Side-chain changes in a minibinder against peptide deformylase

The target is peptide deformylase from Pseudomonadota: MAILNILHYPDERLHKIAAPVRQFDDKLQQLIDDMAETMYAAPGIGLAATQVDAHIRLVVIDTSEEKNALMVLINPEIVSAEGETTYEEGCLSVPGIYEEVCRAEKVKVKALDRNGTPFELETDGLLAICIQHEIDHLNGRVFIEKLSRLKLNRIIQKLKKNQHKTM

The starting binder is: QSIDEFYVELLEEFERLYGQGRFAEAEALLRKNLWRLFSESKDPEQWRTVRSLHRLAKARAEAQAAAAQ

In silico complex, binder last:
Amino acid sequence: MAILNILHYPDERLHKIAAPVRQFDDKLQQLIDDMAETMYAAPGIGLAATQVDAHIRLVVIDTSEEKNALMVLINPEIVSAEGETTYEEGCLSVPGIYEEVCRAEKVKVKALDRNGTPFELETDGLLAICIQHEIDHLNGRVFIEKLSRLKLNRIIQKLKKNQHKTM
Amino acid sequence: QSIDEFYVELLEEFERLYGQGRFAEAEALLRKNLWRLFSESKDPEQWRTVRSLHRLAKARAEAQAAAAQ
Repeated sequence: MAILNILHYPDERLHKIAAPVRQFDDKLQQLIDDMAETMYAAPGIGLAATQVDAHIRLVVIDTSEEKNALMVLINPEIVSAEGETTYEEGCLSVPGIYEEVCRAEKVKVKALDRNGTPFELETDGLLAICIQHEIDHLNGRVFIEKLSRLKLNRIIQKLKKNQHKTM
Repeated sequence: QSIDEFYVELLEEFERLYGQGRFAEAEALLRKNLWRLFSESKDPEQWRTVRSLHRLAKARAEAQAAAAQ
């Protein structure tokens, strides 16, 4: 089990498009375990493989109250989306920044679990927001890029300042 | 601002809105801040409390909206 290095915006590797997972081997299982440990230690509620420089379609999420119900989504695909809601989102790749983002309120998702077994999930609330956020990472997108140019520029300056100081 | 300070300020504002019958605003306040709280807090009682209060405010907001029809 290892804590992985999390890429920080504006690292260009965050913009790479993740490739589908085709093999469900011990290397994949180790990466899943390492990503989960990394997410919990940070702490965070979600982590995409893109953020740890692994360019495959793998996401780990835990929005449970006890932080003991890890959800693994492999090759996830949003098959329907309804409504609108706003949350202030954060991201382990954009430390110290929380910004409002509008997303679908409810989603239906198809994915594979860690063993390659298909499942479907229909959800709303924080989990729905987190799933959409993490899938964006797999497509090379970071949540602050949804904001106005002025907001994005302010955030970039904040990130440069934080880089020179202990967080 | 530490997460514990954030949590206290969040609850204080929630109690103010909720006590004034502003249930939709109380719901939105908690909803928008769930991500940060669940991410940063290491105290399960903090997110259990906020989730419970969020559910309560949502129910009150829905009842209030229905009564206004």

All structures and binding outcomes described here are computed predictions, not measurements.

The starting binder serves as the first reference. One variant puts glutamate in place of its Trp35 and tryptophan in place of Phe38, both in helix 2. Trp35 sits in a largely nonpolar target pocket that includes Ile45, Leu126, Ile129, Cys130 and His133, while Phe38 rests against target Thr63 and Leu126. Predicted binding is greatly reduced, and no reliable complex emerges. Burying a charge is probably costly, though the larger ring at 38 may contribute.

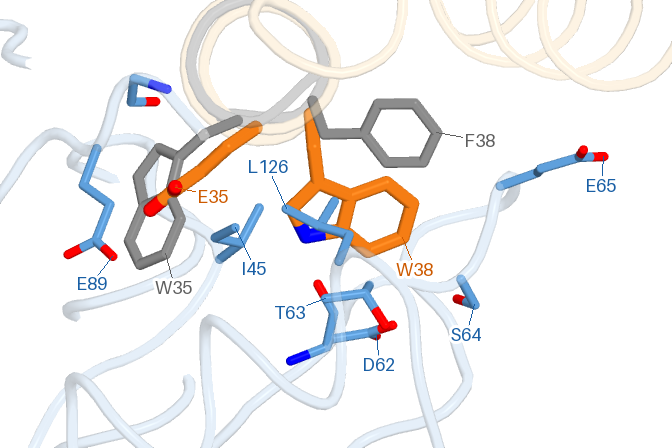
Glutamate at 35 and tryptophan at 38 are overlaid on the reference pose near target Ile45 and Leu126, with old side chains gray, new ones orange and target residues blue. Here and below, any dashes link polar atoms that lie close in one sampled model; the description keeps to bonds found in a majority of the models.

The next variant has isoleucine in place of Arg36, which lies against target Tyr98, and asparagine in place of Arg48, a helix 3 residue salt-bridged to target Glu66. It ranks worse. Ile36 still touches Tyr98 and Asn48 hydrogen-bonds to the target's Glu65 backbone, but the Glu66 bridge disappears, as does the one from binder Arg51 to Glu65. Weaker charge pairing with this acidic loop is a likely cause.

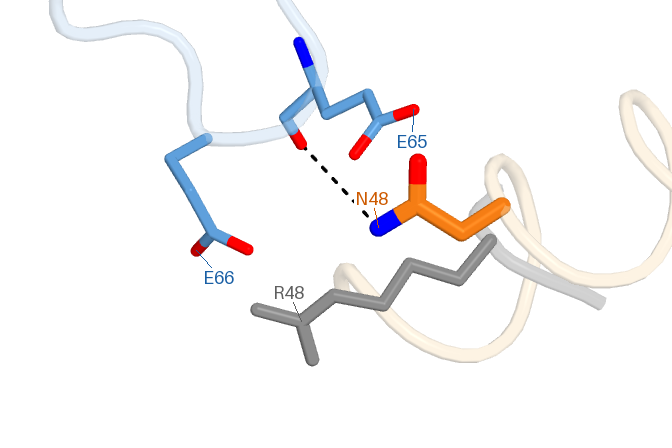
Asparagine in place of Arg48 is shown with target Glu65 and Glu66.

Phenylalanine in place of Arg31 comes with glutamate in place of Lys32, both in helix 2. Arg31 hydrogen-bonds to target Thr85 and the Thr86 backbone, while Lys32 pairs with target Glu100 and bonds backbone to backbone with Glu88. The pair is predicted to be very harmful, leaving the binder's placement uncertain. Lost hydrogen bonds and repulsion from Glu100 could both be responsible.

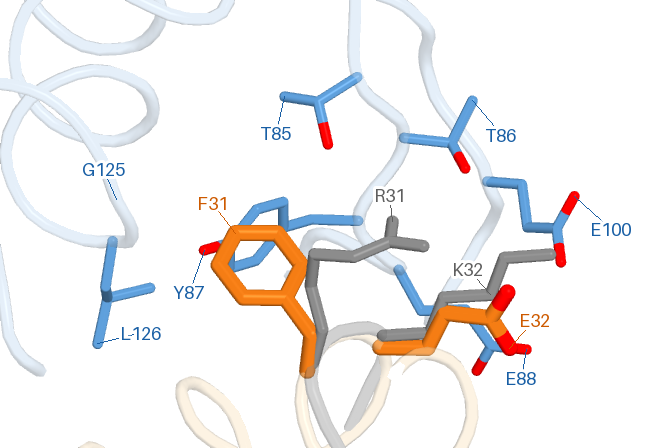
Phenylalanine at 31 and glutamate at 32 are overlaid on the reference pose near target Thr85, Thr86 and Glu100.

Another variant carries glutamate in place of Ser39, which only grazes the target around Gly44, and leucine in place of Lys42, a loop residue with no lasting contact. Predicted binding is reduced. Glu39 meets target Gly44 and hydrogen-bonds to the Ile45 backbone, while Leu42 hardly reaches the target. Contacts shift elsewhere, with binder Leu34 gaining target Leu126 and binder Trp35 losing it, so the longer side chain at 39 may nudge the helix out of position.

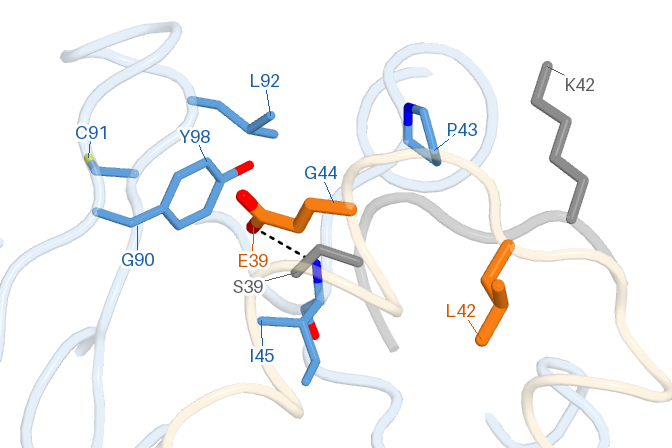
Glutamate at 39 and leucine at 42 are shown with target Pro43, Gly44 and Ile45.

Leucine in place of Phe38 is paired with arginine in place of Trp47. Phe38 touches target Thr63 and Leu126; Trp47, in helix 3, lies against target Glu65 and Lys67 and hydrogen-bonds to the Glu65 backbone. The variant ranks far better and becomes the reference. Leu38 keeps the Leu126 contact, and Arg47 keeps the tryptophan's contacts. A positive charge plausibly suits the acidic loop despite nearby Lys67, although the two changes are not tested separately.

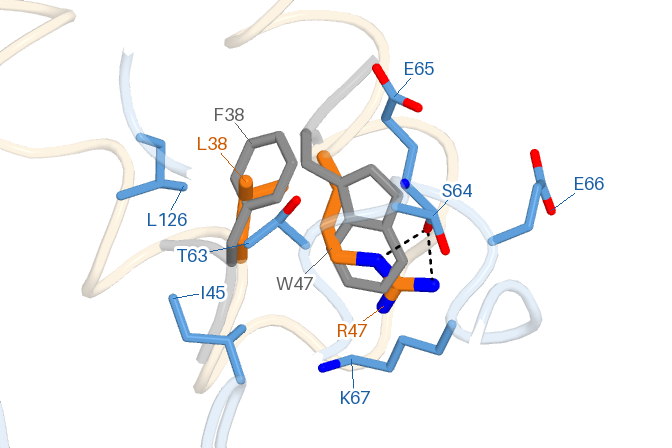
Leucine at 38 and arginine at 47 are shown with target Glu65, Glu66, Lys67 and Leu126.

On this reference come phenylalanine in place of the pocket residue Trp35 and leucine in place of Arg51. From helix 3, Arg51 forms a salt bridge with target Glu65 and a hydrogen bond to the Thr63 backbone. These changes are predicted to destabilize the complex greatly. Phe35 stays in the pocket without reaching target Ile129 or His133, and Leu51 touches Glu65 but makes neither polar interaction. Losing the arginine's hold on the loop may explain much of the drop.

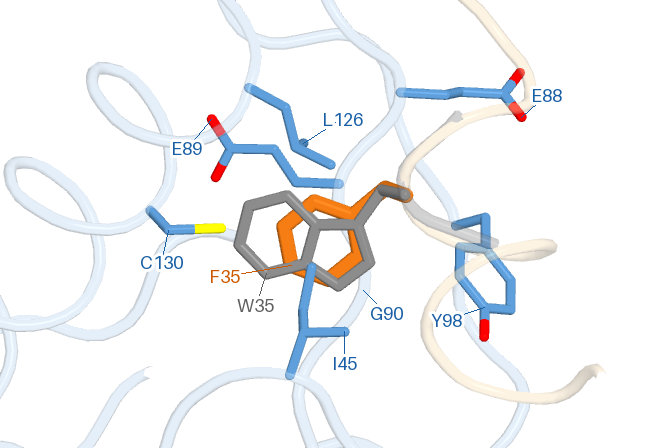
Phenylalanine in place of Trp35 is shown with target Ile45, Leu126 and Cys130.

Valine in place of Arg36, beside target Tyr98, is combined with glutamine in place of Arg47, which contacts target Glu65 and Lys67. This variant ranks far worse. Val36 keeps the Tyr98 contact, but Gln47 only brushes the loop, and binder Ser39 loses a backbone hydrogen bond to Lys67. The shorter, neutral glutamine probably anchors this region poorly.

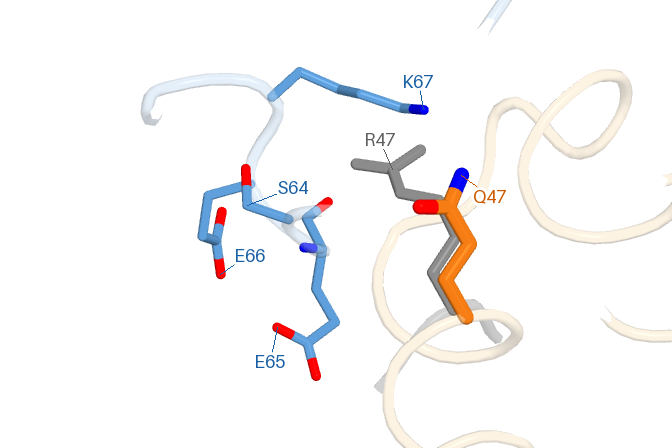
Glutamine in place of Arg47 is shown with target Ser64, Glu65 and Lys67.

The next changes are glutamate in place of Asn33, a helix 2 residue just within reach of target Glu88, and glutamate in place of Arg47, beside target Glu65. Predicted binding is sharply reduced, with no dependable binding arrangement. Both new carboxylates would face acidic target residues, so repulsion at either site is a reasonable explanation.

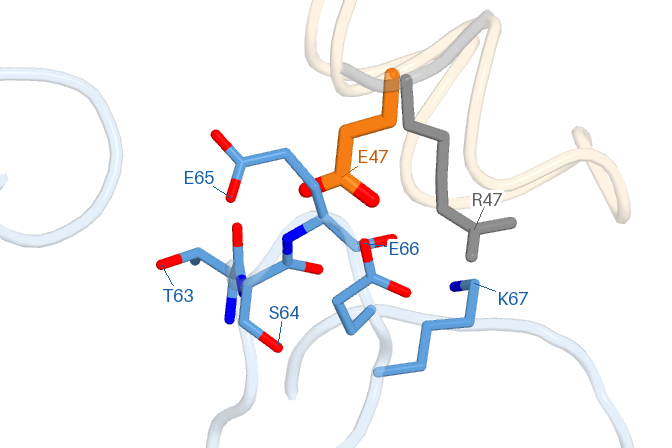
Glutamate at 47 is overlaid on the reference pose near target Glu65, Glu66 and Lys67.

Glutamate in place of Lys32, the partner of target Glu100, is tried with lysine in place of Leu38, which touches target Leu126. The combination is predicted to be very harmful. The binder cannot be placed with confidence, perhaps because a salt bridge turns into a repulsion while a charge lands on a nonpolar patch.

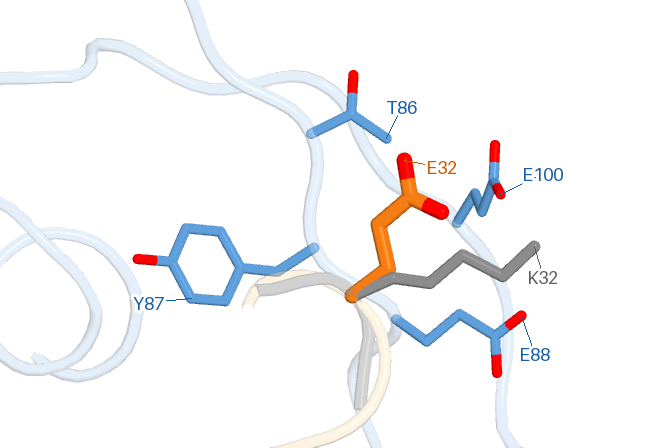
Glutamate at 32 is overlaid on the reference pose near target Glu88 and Glu100.

A further variant has arginine in place of Lys32, next to target Glu88 and Glu100, and glutamate in place of Trp35, in the pocket. It ranks far worse and yields no trustworthy pose. Arginine preserves the charge at 32, so suspicion falls mainly on trading the buried aromatic ring for a carboxylate.

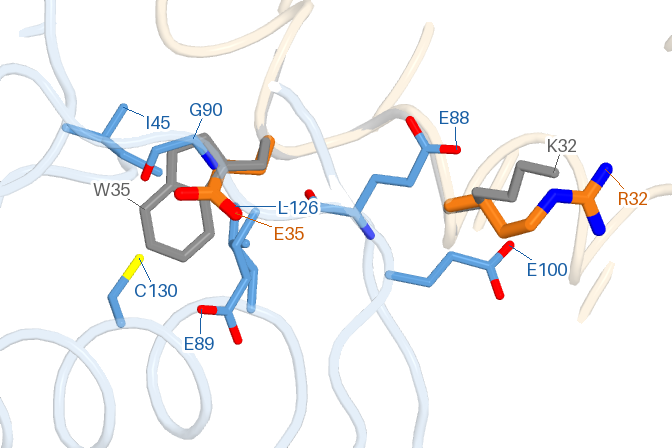
Arginine at 32 and glutamate at 35 are overlaid on the reference pose near target Ile45, Glu100 and Leu126.

Lysine in place of Leu38, against target Leu126, now accompanies glycine in place of Lys58, a helix 3 residue without a consistent target contact. Together they are predicted to destabilize the complex severely, and its geometry is left unsettled. Both variants with Lys38 fare badly, suggesting that this site needs a nonpolar side chain, although glycine could also weaken helix 3.

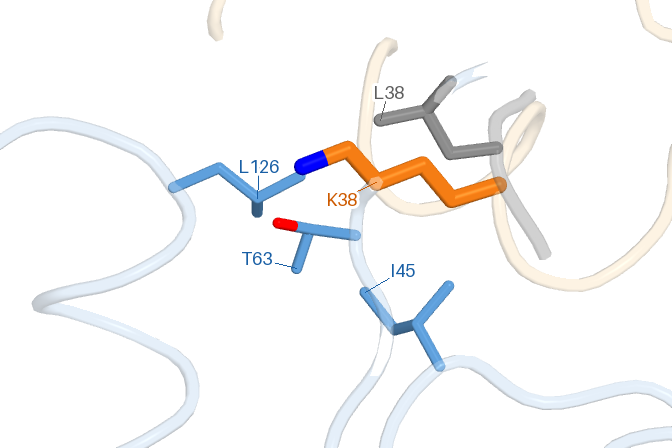
Lysine at 38 is overlaid on the reference pose near target Ile45, Thr63 and Leu126.

Leucine in place of Ser39 is joined by tyrosine in place of Arg47. The Ser39 backbone hydrogen-bonds to target Lys67, and Arg47 bonds to the target's Glu65 backbone. Predicted binding is much reduced. Leu39 adds contact with target Pro43 and Gly44, and binder Arg31 gains hydrogen bonds, but Tyr47 merely leans on Glu65 and binder Arg51 loses its bond to target Thr63. The gains apparently cannot offset the lost charge and hydrogen bonding at the loop, and bulk at 39 may carry its own cost.

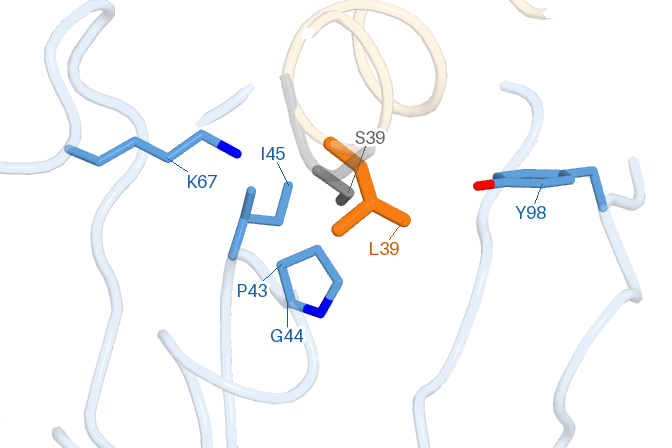
Leucine in place of Ser39 is shown with target Pro43, Gly44 and Lys67.

Next come lysine in place of Asn33, which scarcely meets target Glu88, and phenylalanine in place of Leu38, beside target Leu126. Predicted binding is improved, and both changes pass into the reference. Lys33 forms a salt bridge with Glu88, while the restored Phe38 spreads across target Thr63, Ser64, Glu65 and Leu126. Binder Leu34 and Pro44 also gain contact with target Leu126 and Glu66, respectively. The new charge pair, the fuller packing or both could account for the gain.

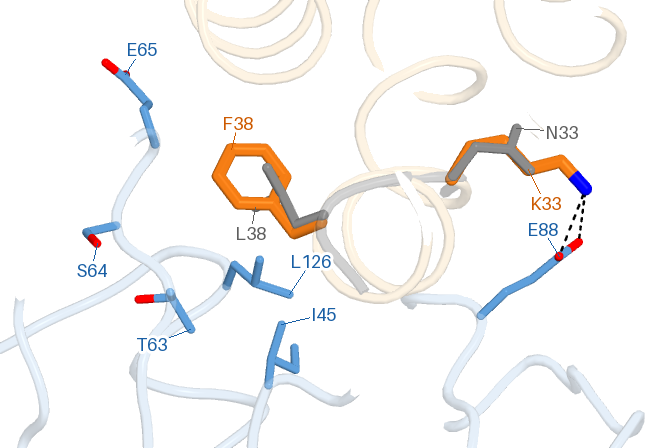
Lysine at 33 and phenylalanine at 38 are shown with target Thr63, Glu65, Glu88 and Leu126.

Arginine in place of Lys32, which pairs with target Glu100, is combined with threonine in place of Ser39, whose backbone bonds to target Lys67. The changes are predicted to be harmless but bring no clear gain, so the reference stays. Arg32 keeps the salt bridge and the backbone bond to target Glu88, and Thr39 keeps its bond while touching target Pro43. Both seem to preserve the chemistry that matters.

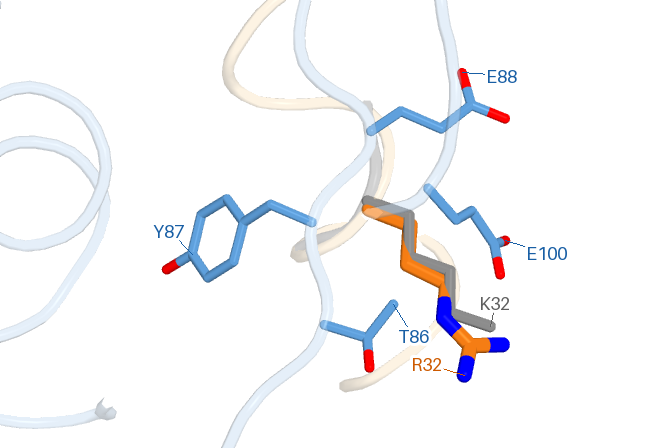
Arginine in place of Lys32 is shown with target Glu88 and Glu100.

Another variant puts phenylalanine in place of Trp35, in the pocket, and threonine in place of Ser39, by target Lys67. Predicted binding is essentially unchanged, and the reference is kept. Thr39 retains the backbone bond, and Phe35 touches target Ile45, Leu126 and Cys130 while losing Ile129 and His133. A smaller aromatic ring appears sufficient here, which points to Leu51 as the likelier problem in the earlier Phe35 variant, though that had a different reference.

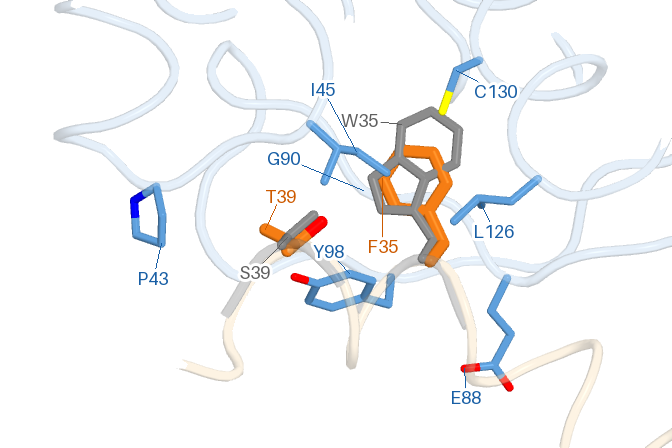
Phenylalanine at 35 and threonine at 39 are shown with target Pro43, Ile45, Leu126 and Cys130.

Glycine in place of Arg36, which rests on target Tyr98, comes with aspartate in place of Arg47, which contacts target Glu65 and Lys67. The variant ranks far worse, and no convincing complex is predicted. The acidic loop probably repels aspartate, while glycine removes the side chain facing Tyr98 and may loosen helix 2.

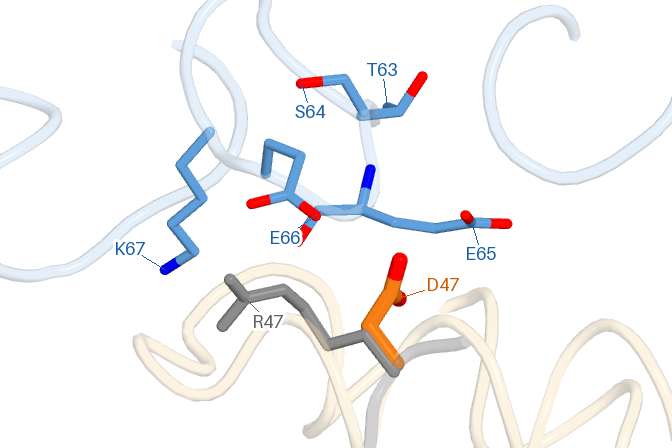
Aspartate at 47 is overlaid on the reference pose near target Glu65, Glu66 and Lys67.

The best design overall ranks far better than the start and has a confidently predicted interface. Its net changes are lysine in place of Asn33 and arginine in place of Trp47.

Its sequence is: QSIDEFYVELLEEFERLYGQGRFAEAEALLRKKLWRLFSESKDPEQRRTVRSLHRLAKARAEAQAAAAQ

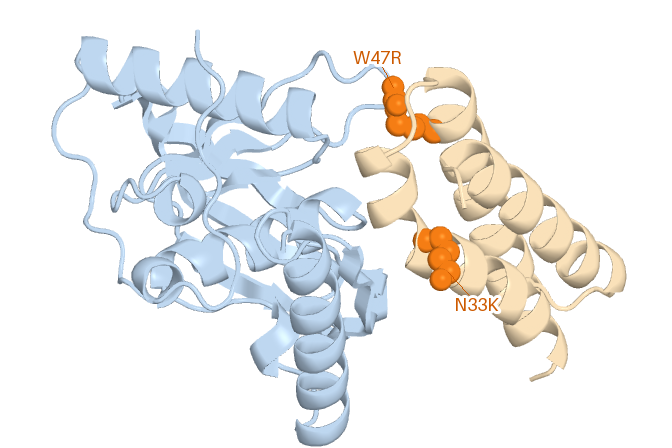
The whole final complex is shown with the target pale blue, the binder pale orange and the side chains that differ from the start as orange spheres.

The predictions favor a binder with a nonpolar center flanked by positive charges. In helix 2, position 35 wants an aromatic ring for the target pocket around Ile45, Leu126 and Cys130, either tryptophan or, in the final background, phenylalanine. Position 38 suits phenylalanine or leucine against target Leu126, and position 39 does best with a small residue such as serine or threonine.

On one flank, the favored designs have lysine or arginine at 32 for target Glu100 and lysine at 33 for target Glu88, and retain binder Arg31 and Arg36 against target Tyr87 and Tyr98. On the other, helix 3 presents arginines at 47, 48 and 51 to the target loop bearing Glu65 and Glu66. The predictions disfavor acidic residues facing these glutamates, glutamate at 35, lysine at 38, long side chains at 39 and removal of the helix 3 arginines. Because every variant carries two changes, these single-position preferences remain inferences.